# Designing a minibinder against a DUF3768 domain-containing protein

The target is a DUF3768 domain-containing protein from Alphaproteobacteria.

Target sequence: MQSRNEDACLPSNNDRSARIRQLNDALRTGNGEGQLLVTPGVLNLANGTLPVVIALLHGFDDFSDDNDPHGEHDFGAFNYRGEKLFWKINYYDRSLRFGSDDPANPAITTRVLTLLLAREY

Starting binder: MSEEQIEKVKKVIEEFEKEHPDVDIDPSEVIMVLEFGRLYSPYPYYPGLTDKNGNYLPEEESLRLMIELYEKIEKALKQ

Here is the predicted structure of the unmutated complex.
Amino acid sequence: MQSRNEDACLPSNNDRSARIRQLNDALRTGNGEGQLLVTPGVLNLANGTLPVVIALLHGFDDFSDDNDPHGEHDFGAFNYRGEKLFWKINYYDRSLRFGSDDPANPAITTRVLTLLLAREY
Amino acid sequence: MSEEQIEKVKKVIEEFEKEHPDVDIDPSEVIMVLEFGRLYSPYPYYPGLTDKNGNYLPEEESLRLMIELYEKIEKALKQ
Repeated sequence: MQSRNEDACLPSNNDRSARIRQLNDALRTGNGEGQLLVTPGVLNLANGTLPVVIALLHGFDDFSDDNDPHGEHDFGAFNYRGEKLFWKINYYDRSLRFGSDDPANPAITTRVLTLLLAREY
Repeated sequence: MSEEQIEKVKKVIEEFEKEHPDVDIDPSEVIMVLEFGRLYSPYPYYPGLTDKNGNYLPEEESLRLMIELYEKIEKALKQ
């Protein structure tokens, strides 16, 4: 859902999801900070074609109210070589021991995108 | 990577496995992901880790270990 910008002079915490979406999109497209984790199952499936899988991740745009109800762009699925893959973004603190206290704040968040096979979820 | 660099990476991995006997690290996966990240992304990529039974470690544990390993690899390659 795209909010109307009826009071552009006074942005509120209601834009927090849009900020999270921007940070998540930046990581997914290789333009933001974060960590990427690729499961051995995806590495084996790719078999030397990991750049193609990453290009599919970068171009992913299949978001809808059904699969992305909060508009944060933190999960998706696509097919590659006959397998269904998931990608997901999780938010940890900077020590990678606990969840982030504020995913909209990159200074205290380690954003992690994981590519995995659907059967590994 | 040169043959010399590959051998340094393999030695670092061998020592790391001694420190973490419960994980199984495939050197070819580490080398491929390391080279991919250097060519295609400004951000590090990490292979997920498995235990000796082939089960995946929790995401955050795998990342903590792989970040530690990559730091040791980078240090060894600068020597």

Every structure and binding change here is a computational prediction, not a measurement.

## Trial 1: F36L + P44I + R64A

The binder's Phe36 rests against the target's Leu50, Pro51 and Ile54, while Pro44 grazes target residues 34–36. Arg64 lies against the target's Leu96 and Arg97 and hydrogen-bonds to the Leu96 backbone. Would ordering this variant give you a better predicted binder?

Result: No, a far worse one. The model cannot place it reliably on the target, so the responsible substitution is unclear. The starting design remains the incumbent, the best so far.

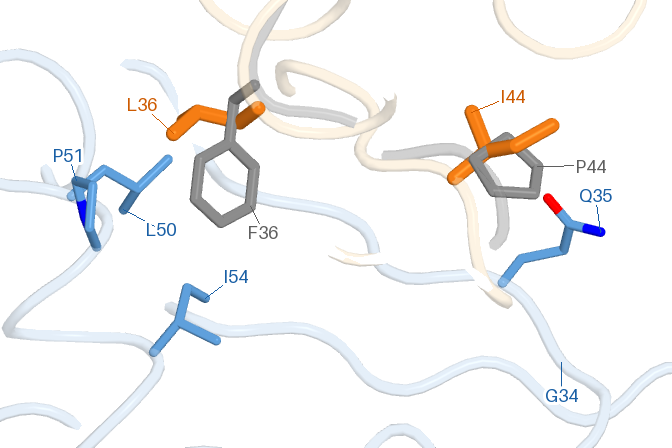
F36L and P44I near the target's Gly34, Gln35, Leu50, Pro51 and Ile54, with old side chains gray, new ones orange and target residues blue. These views use one predicted model apiece and draw its polar contacts as dashes; the discussion ignores those that don't recur across predictions.

## Trial 2: P42S + R64D

The binder's Pro42 only brushes the target's Gly30. Arg64, besides bonding to the target's Leu96, sits near the similarly charged Arg97. Would P42S + R64D make the binder better?

Result: Probably not; it looks far worse, with no dependable bound structure. Aspartate might seem a good partner for the target's Arg97, but it cannot donate arginine's hydrogen bond, which may matter more.

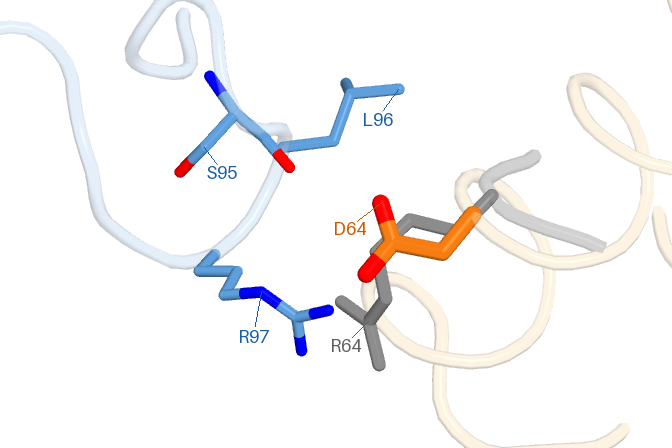
R64D, overlaid on the earlier design's pose, beside the target's Ser95, Leu96 and Arg97.

## Trial 3: P44S + G48I + E60Q

The binder's Pro44 makes only glancing contact, Gly48 pairs its backbone with the target's Val38, and Glu60 leans on the target's Tyr92. What is the binding verdict?

Result: Favorable, with much stronger predicted binding, and this becomes the incumbent. Ser44 forms a backbone hydrogen bond with the target's Leu36. Ile48 keeps the Val38 pairing and adds packing against the target's Leu37 and Thr39, while Gln60 reaches Leu96 as well as Tyr92.

Serine has the backbone NH that proline lacks, and isoleucine supplies nonpolar surface where glycine has none. Together they plausibly reinforce the pairing with the target's strand, though the three substitutions share the credit.

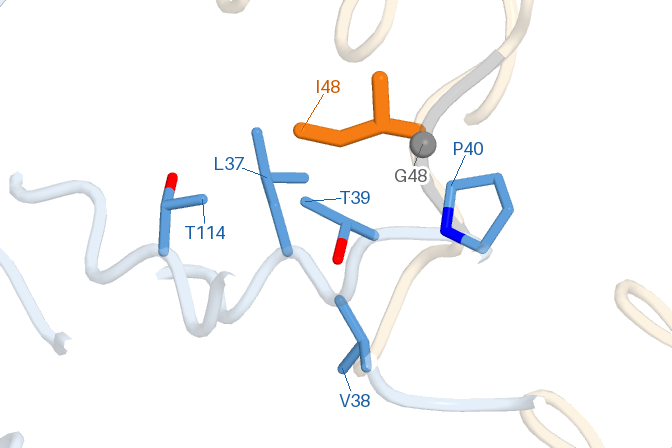
G48I beside the target's Leu37, Val38, Thr39, Pro40 and Thr114.

## Trial 4: E29G + M32L + E59P

The binder's Glu29 contacts the target's Pro40 and Leu43, and Met32 skims Leu43. Glu59 forms a salt bridge with the target's Lys88 and hydrogen bonds with Asn90, Tyr92 and Thr114. Is this variant a stronger or weaker binder than the incumbent?

Result: Far weaker, by prediction, and no trustworthy pose emerges. Proline cannot replace the carboxylate in that polar network, a likely cause. Glycine and proline may also unsettle the helices they enter.

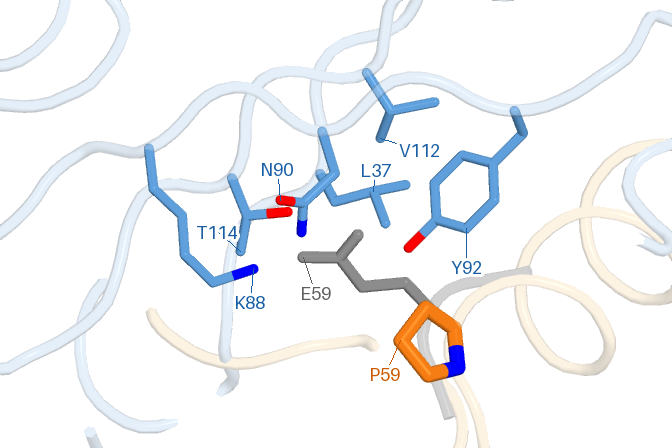
E59P, overlaid on the earlier design's pose, among the target's Leu37, Lys88, Asn90, Tyr92, Val112 and Thr114.

## Trial 5: Y46I + Q60H

The binder's Tyr46 pairs its backbone with the target's Leu36 and Val38, packs against Gln35 and Leu37, and hydrogen-bonds to Gln35. Gln60 touches the target's Tyr92 and Leu96. Does Y46I + Q60H weaken the binder?

Result: Yes, predicted binding is weaker. His60 keeps the same partners. Ile46 retains the backbone pairing and Leu37 contact but loses the target's Gln35, and binder Ser44 loses its backbone bond. Isoleucine probably lacks the reach and polar tip this position uses.

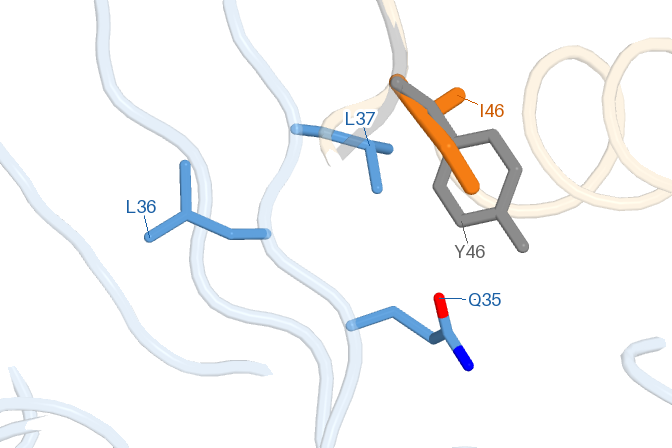
Y46I beside the target's Gln35, Leu36 and Leu37.

## Trial 6: V33F + P47F + Q60L

The binder's Val33 contacts the target's Leu43, Pro47 grazes Val38 and Leu43, and Gln60 rests on Tyr92 and Leu96. Is it correct to say that this variant outperforms the incumbent?

Result: Incorrect; predicted performance is on par, and the incumbent stays. Phe33 adds the target's Val38 and Leu50, Leu60 adds Arg97, and Phe47 contributes little contact. Meanwhile, binder Phe36 and Tyr45 both lose the target's Ile54, so the added bulk may simply trade one contact for another.

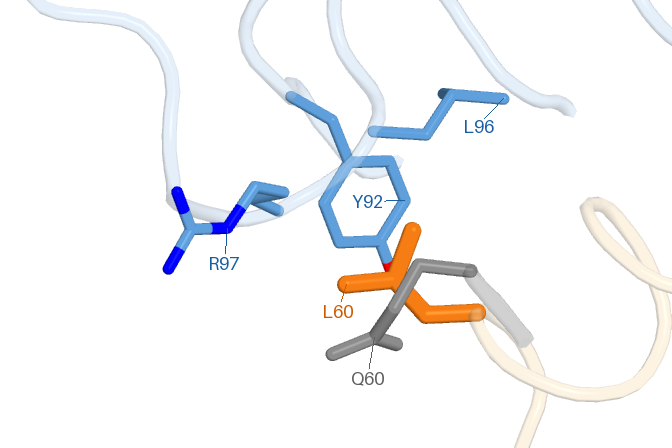
Q60L beside the target's Tyr92, Leu96 and Arg97.

## Trial 7: E29M + I48W + R64W

The binder's Glu29 touches the target's Pro40 and Leu43, Ile48 covers Leu37 and Thr39, and Arg64 bonds to the Leu96 backbone. Would ordering this variant give you a better predicted binder?

Result: No, a much worse one. Met29 keeps the same partners and Trp48 even reaches the target's Thr114, but Trp64 loses its hydrogen bond and most of its packing. Binder Glu59 also loses its bond to Thr114, and Tyr56 its bond to the target's Gly41. The large ring at 48 may crowd these neighbors.

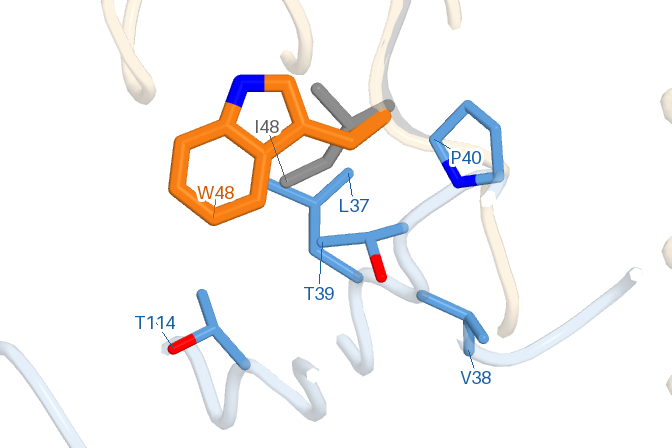
I48W beside the target's Leu37, Val38, Thr39, Pro40 and Thr114.

## Trial 8: E29L + I48S + Y56K

The binder's Glu29 meets the target's Pro40 and Leu43, and Ile48 meets Leu37 and Thr39. Tyr56 lies against the target's Thr39, Pro40 and Glu120, hydrogen-bonding to Glu120 and the Gly41 backbone. Would these substitutions make the binder better?

Result: Probably not; it looks worse. Leu29 preserves its position's contacts, but Ser48 keeps only the backbone pairing, and Lys56 makes only a hydrogen bond to the target's Glu120 backbone. Uncovering the surface around the target's Thr39 is the likely cost.

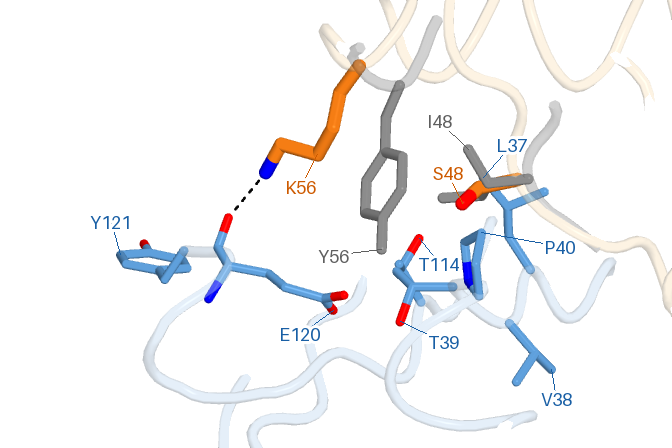
I48S and Y56K near target residues Leu37 through Pro40, Thr114, Glu120 and Tyr121.

## Trial 9: Y45H + P47E + E59K

The binder's Tyr45 packs against the target's Leu36 and Ile54, Pro47 brushes Val38 and Leu43, and Glu59 holds the polar network around Lys88. What is the binding verdict?

Result: Unfavorable, with far weaker predicted binding and no convincing pose. Lysine at 59 would put a positive charge beside the target's Lys88. That is a plausible cause, although the other substitutions also bring polarity to a nonpolar surface.

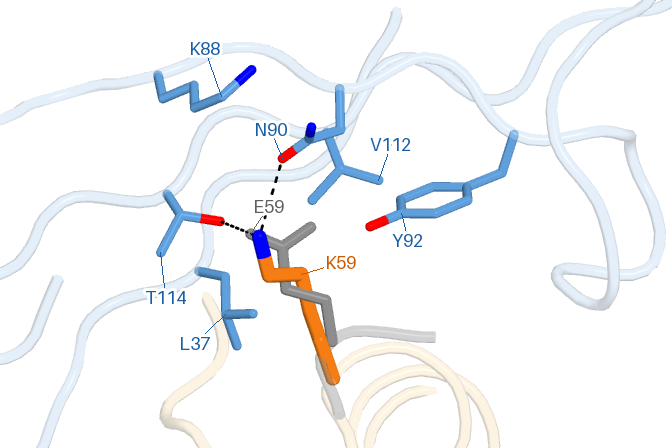
E59K among the target's Leu37, Lys88, Asn90, Tyr92, Val112 and Thr114.

## Trial 10: M32G + F36Y + P47R

The binder's Met32 and Pro47 both skim the target's Leu43, while Phe36 sits on Leu50, Pro51 and Ile54. Is this variant a stronger or weaker binder than the incumbent?

Result: Weaker, in the model. Tyr36 keeps the same partners and Arg47 packs against the target's Pro40 and Leu43. However, Gly32 makes no lasting contact, and binder Glu29 and Val33 both lose Leu43. Glycine may loosen this helix, or arginine may displace it.

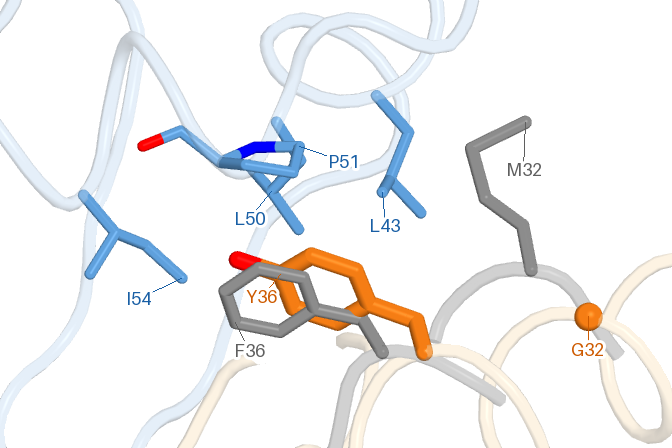
F36Y and M32G near the target's Leu43, Leu50, Pro51 and Ile54.

## Trial 11: F36E + Q60S + R64E

The binder's Phe36 covers the target's Leu50, Pro51 and Ile54, Gln60 touches Tyr92 and Leu96, and Arg64 bonds to the Leu96 backbone. Do these substitutions weaken the binder?

Result: Yes, it is predicted to be weaker. Glu36 hydrogen-bonds to the target's Leu50 backbone but brings a charge onto a hydrophobic patch, probably at a cost. Ser60 keeps its partners. Glu64 loses the Leu96 bond and forms no salt bridge with the target's Arg97.

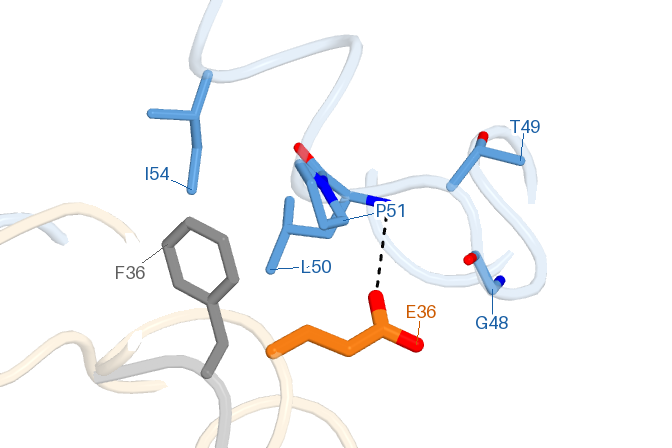
F36E beside the target's Gly48, Thr49, Leu50, Pro51 and Ile54.

## Trial 12: Y45D + Y46W

The binder's Tyr45 lies against the target's Leu36 and Ile54, while Tyr46 engages Gln35 and Leu37 and pairs with the target's strand. Is it correct to say that Y45D + Y46W outperforms the incumbent?

Result: Incorrect; it is predicted to underperform by a wide margin. Trp46 preserves most of tyrosine's interactions, including the hydrogen bonds. Asp45 loses the target's Ile54 and sets a charge against Leu36, making it the likelier culprit.

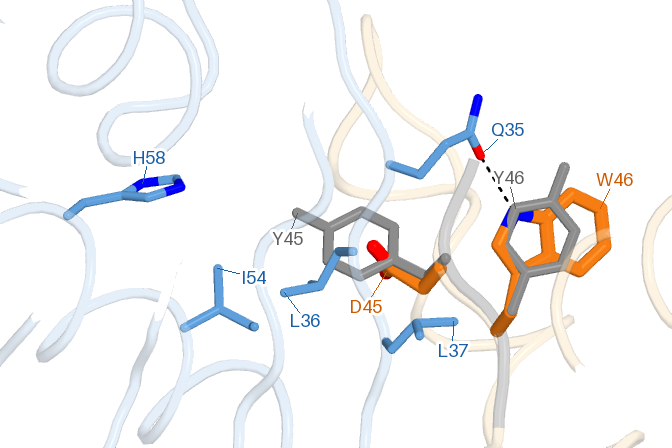
Y46W and Y45D near the target's Gln35, Leu36, Leu37, Ile54 and His58.

## Trial 13: E29N + M32Q

The binder's Glu29 contacts the target's Pro40 and Leu43, while Met32 hardly reaches Leu43. Would ordering E29N + M32Q give you a better predicted binder?

Result: Yes, a better one, and it becomes the incumbent. Asn29 retains only the Leu43 contact. Gln32 packs against the target's Leu43 and hydrogen-bonds to the backbones of Leu43 and Gly48, which methionine's side chain is poorly equipped to do. Binder Ile48 also gains packing on the target's Val38 and Pro40. These additions may explain the gain, though neither substitution is tested alone.

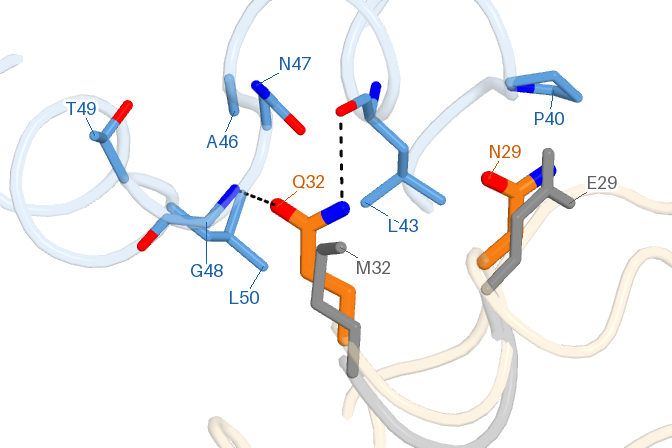
M32Q and E29N near the target's Pro40, Leu43 and Ala46 through Leu50.

## Trial 14: F36V + P42G + Y43A

The binder's Phe36 rests on the target's Leu50, Pro51 and Ile54, and Pro42 grazes Gly30. Tyr43 touches the target's Gly30 and hydrogen-bonds to His58. Would these substitutions make the binder better?

Result: Probably, yes, and this is the new incumbent. Val36 keeps the target's Leu50 and Pro51, while Gly42 and Ala43 make only light contact. The gains appear nearby: binder Tyr40 settles against the target's Ile54 and His58, and Ser44 adds a backbone bond with Gly34, although Gln32 loses its bond to Leu43. Smaller residues may give this loop room to fit more closely.

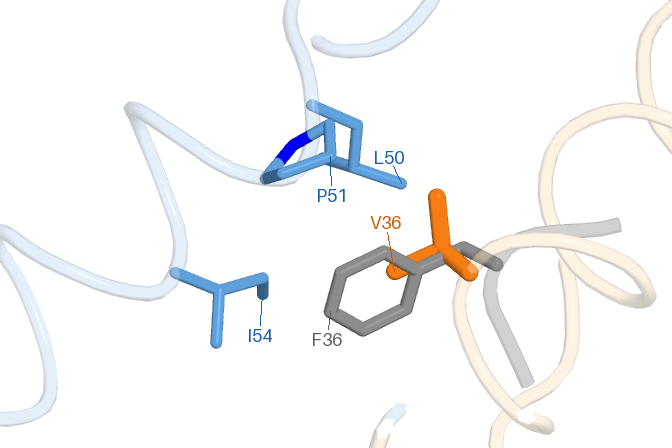
F36V beside the target's Leu50, Pro51 and Ile54.

## Trial 15: N29F + Q32V + L63M

The binder's Asn29 and Gln32 contact the target's Leu43, with Gln32 also bonded to the Gly48 backbone. Leu63 touches the target's Gln35 and Leu96. What is the binding verdict?

Result: Indifferent, with no real predicted change, so the incumbent stays. Phe29 adds the target's Pro40 and Asn44, Met63 adds Leu37 and Val112, and Val32 shifts to Leu50. The extra packing may just offset the lost hydrogen bond.

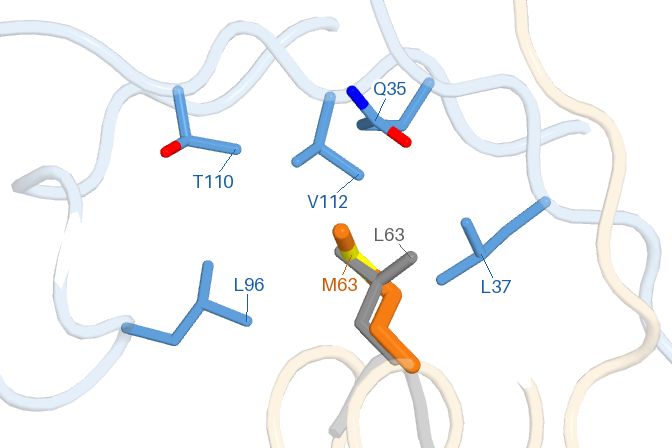
L63M among the target's Gln35, Leu37, Leu96, Thr110 and Val112.

## Trial 16: Q32R + S44D + L63D

The binder's Gln32 bonds to the target's Gly48, Ser44 pairs with Gly34 and Leu36, and Leu63 rests on Gln35 and Leu96. Is this variant a stronger or weaker binder than the incumbent?

Result: Much weaker, according to the prediction. Arg32 makes little contact, Asp44 loses the Gly34 pairing, and binder Tyr40 leaves the target's Ile54 and His58. Asp63 hydrogen-bonds to the target's Asn90 and Tyr92, but those bonds probably cannot repay burying a charge near binder Glu59.

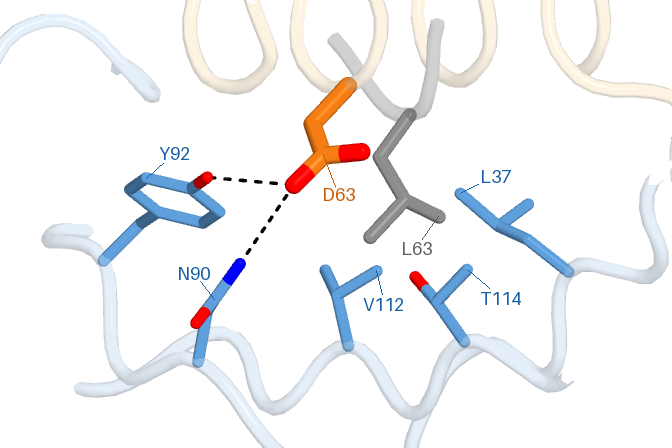
L63D, with the old binder overlaid on the new pose, among the target's Leu37, Asn90, Tyr92, Val112 and Thr114.

## Trial 17: N29Y + Q32N + Y40H

The binder's Asn29 touches the target's Leu43, Gln32 bonds to the Gly48 backbone, and Tyr40 lies on Ile54 and His58. Do these substitutions weaken the binder?

Result: No, predicted binding is about unchanged, and the incumbent stays. The shorter Asn32 loses the hydrogen bond, and His40 only brushes its partners. Tyr29 may compensate by packing against the target's Pro40, Leu43 and Asn44 and hydrogen-bonding to Asn44.

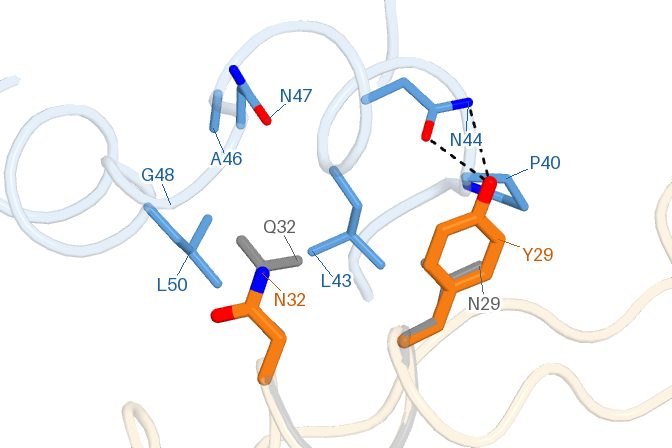
N29Y and Q32N near the target's Pro40, Leu43, Asn44, Ala46, Asn47, Gly48 and Leu50.

## Trial 18: Y45A + L63G + R64F

The binder's Tyr45 contacts the target's Leu36 and Ile54, Leu63 contacts Gln35 and Leu96, and Arg64 bonds to the Leu96 backbone. Is it correct to say that this variant outperforms the incumbent?

Result: Incorrect; it underperforms in the prediction. Ala45 keeps only the target's Leu36, while Gly63 and Phe64 make slight contact at most. Binder Val36 and Tyr40 pick up contacts, apparently too little to offset the lost packing and hydrogen bond.

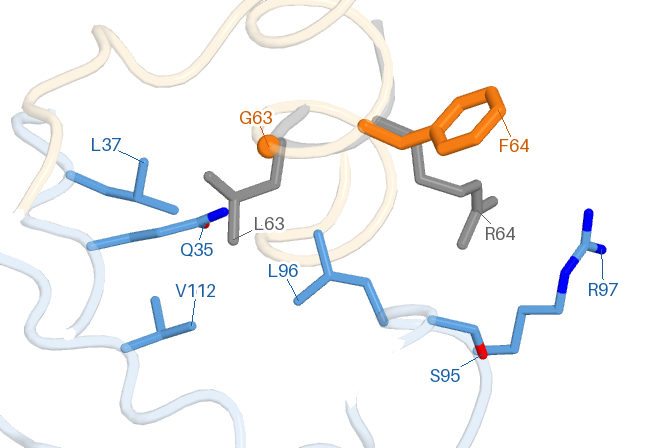
L63G and R64F near the target's Gln35, Leu37, Ser95, Leu96, Arg97 and Val112.

## What this target wants from a binder

The best design comes from trial 14 and carries E29N + M32Q + F36V + P42G + Y43A + P44S + G48I + E60Q. Its interface is modelled with confidence, and its predicted binding is far better than the starting design's.

Final binder: MSEEQIEKVKKVIEEFEKEHPDVDIDPSNVIQVLEVGRLYSGASYYPILTDKNGNYLPEQESLRLMIELYEKIEKALKQ

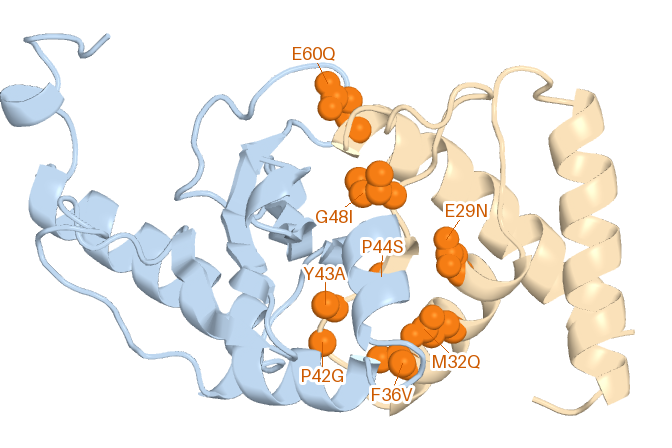
The whole final complex, with the target pale blue, the binder pale orange and side chains that differ from the start as orange spheres.

Substitutions always come in groups here, so preferences at single positions are inferences. The predictions favor backbone pairing of binder residues 44, 46 and 48 with the target's Gly34, Leu36 and Val38. Serine suits position 44, tyrosines at 45 and 46 cover the flanking side chains, and isoleucine at 48 fares better than glycine, serine or tryptophan.

Beside that strand, they favor binder Tyr56 against the target's Pro40 and Glu120, and Glu59 in the polar site formed by Lys88, Asn90, Tyr92 and Thr114. Near the target's Leu96, they favor an uncharged residue at 60, leucine or methionine at 63, and arginine at 64. Every variant replacing Glu59 or Arg64 does worse.

Over the target's Leu43, Leu50 and Pro51, the model favors binder Gln32 and a compact, nonpolar Val36, with small residues at 42 and 43 and Tyr40 reaching Ile54. Position 29 accepts asparagine or an aromatic ring, and Gln32 appears replaceable when packing is added elsewhere.

The predictions argue against acidic side chains at binder positions 36, 45 and 63, against shrinking Tyr45, and against adding bulk merely to gain contacts.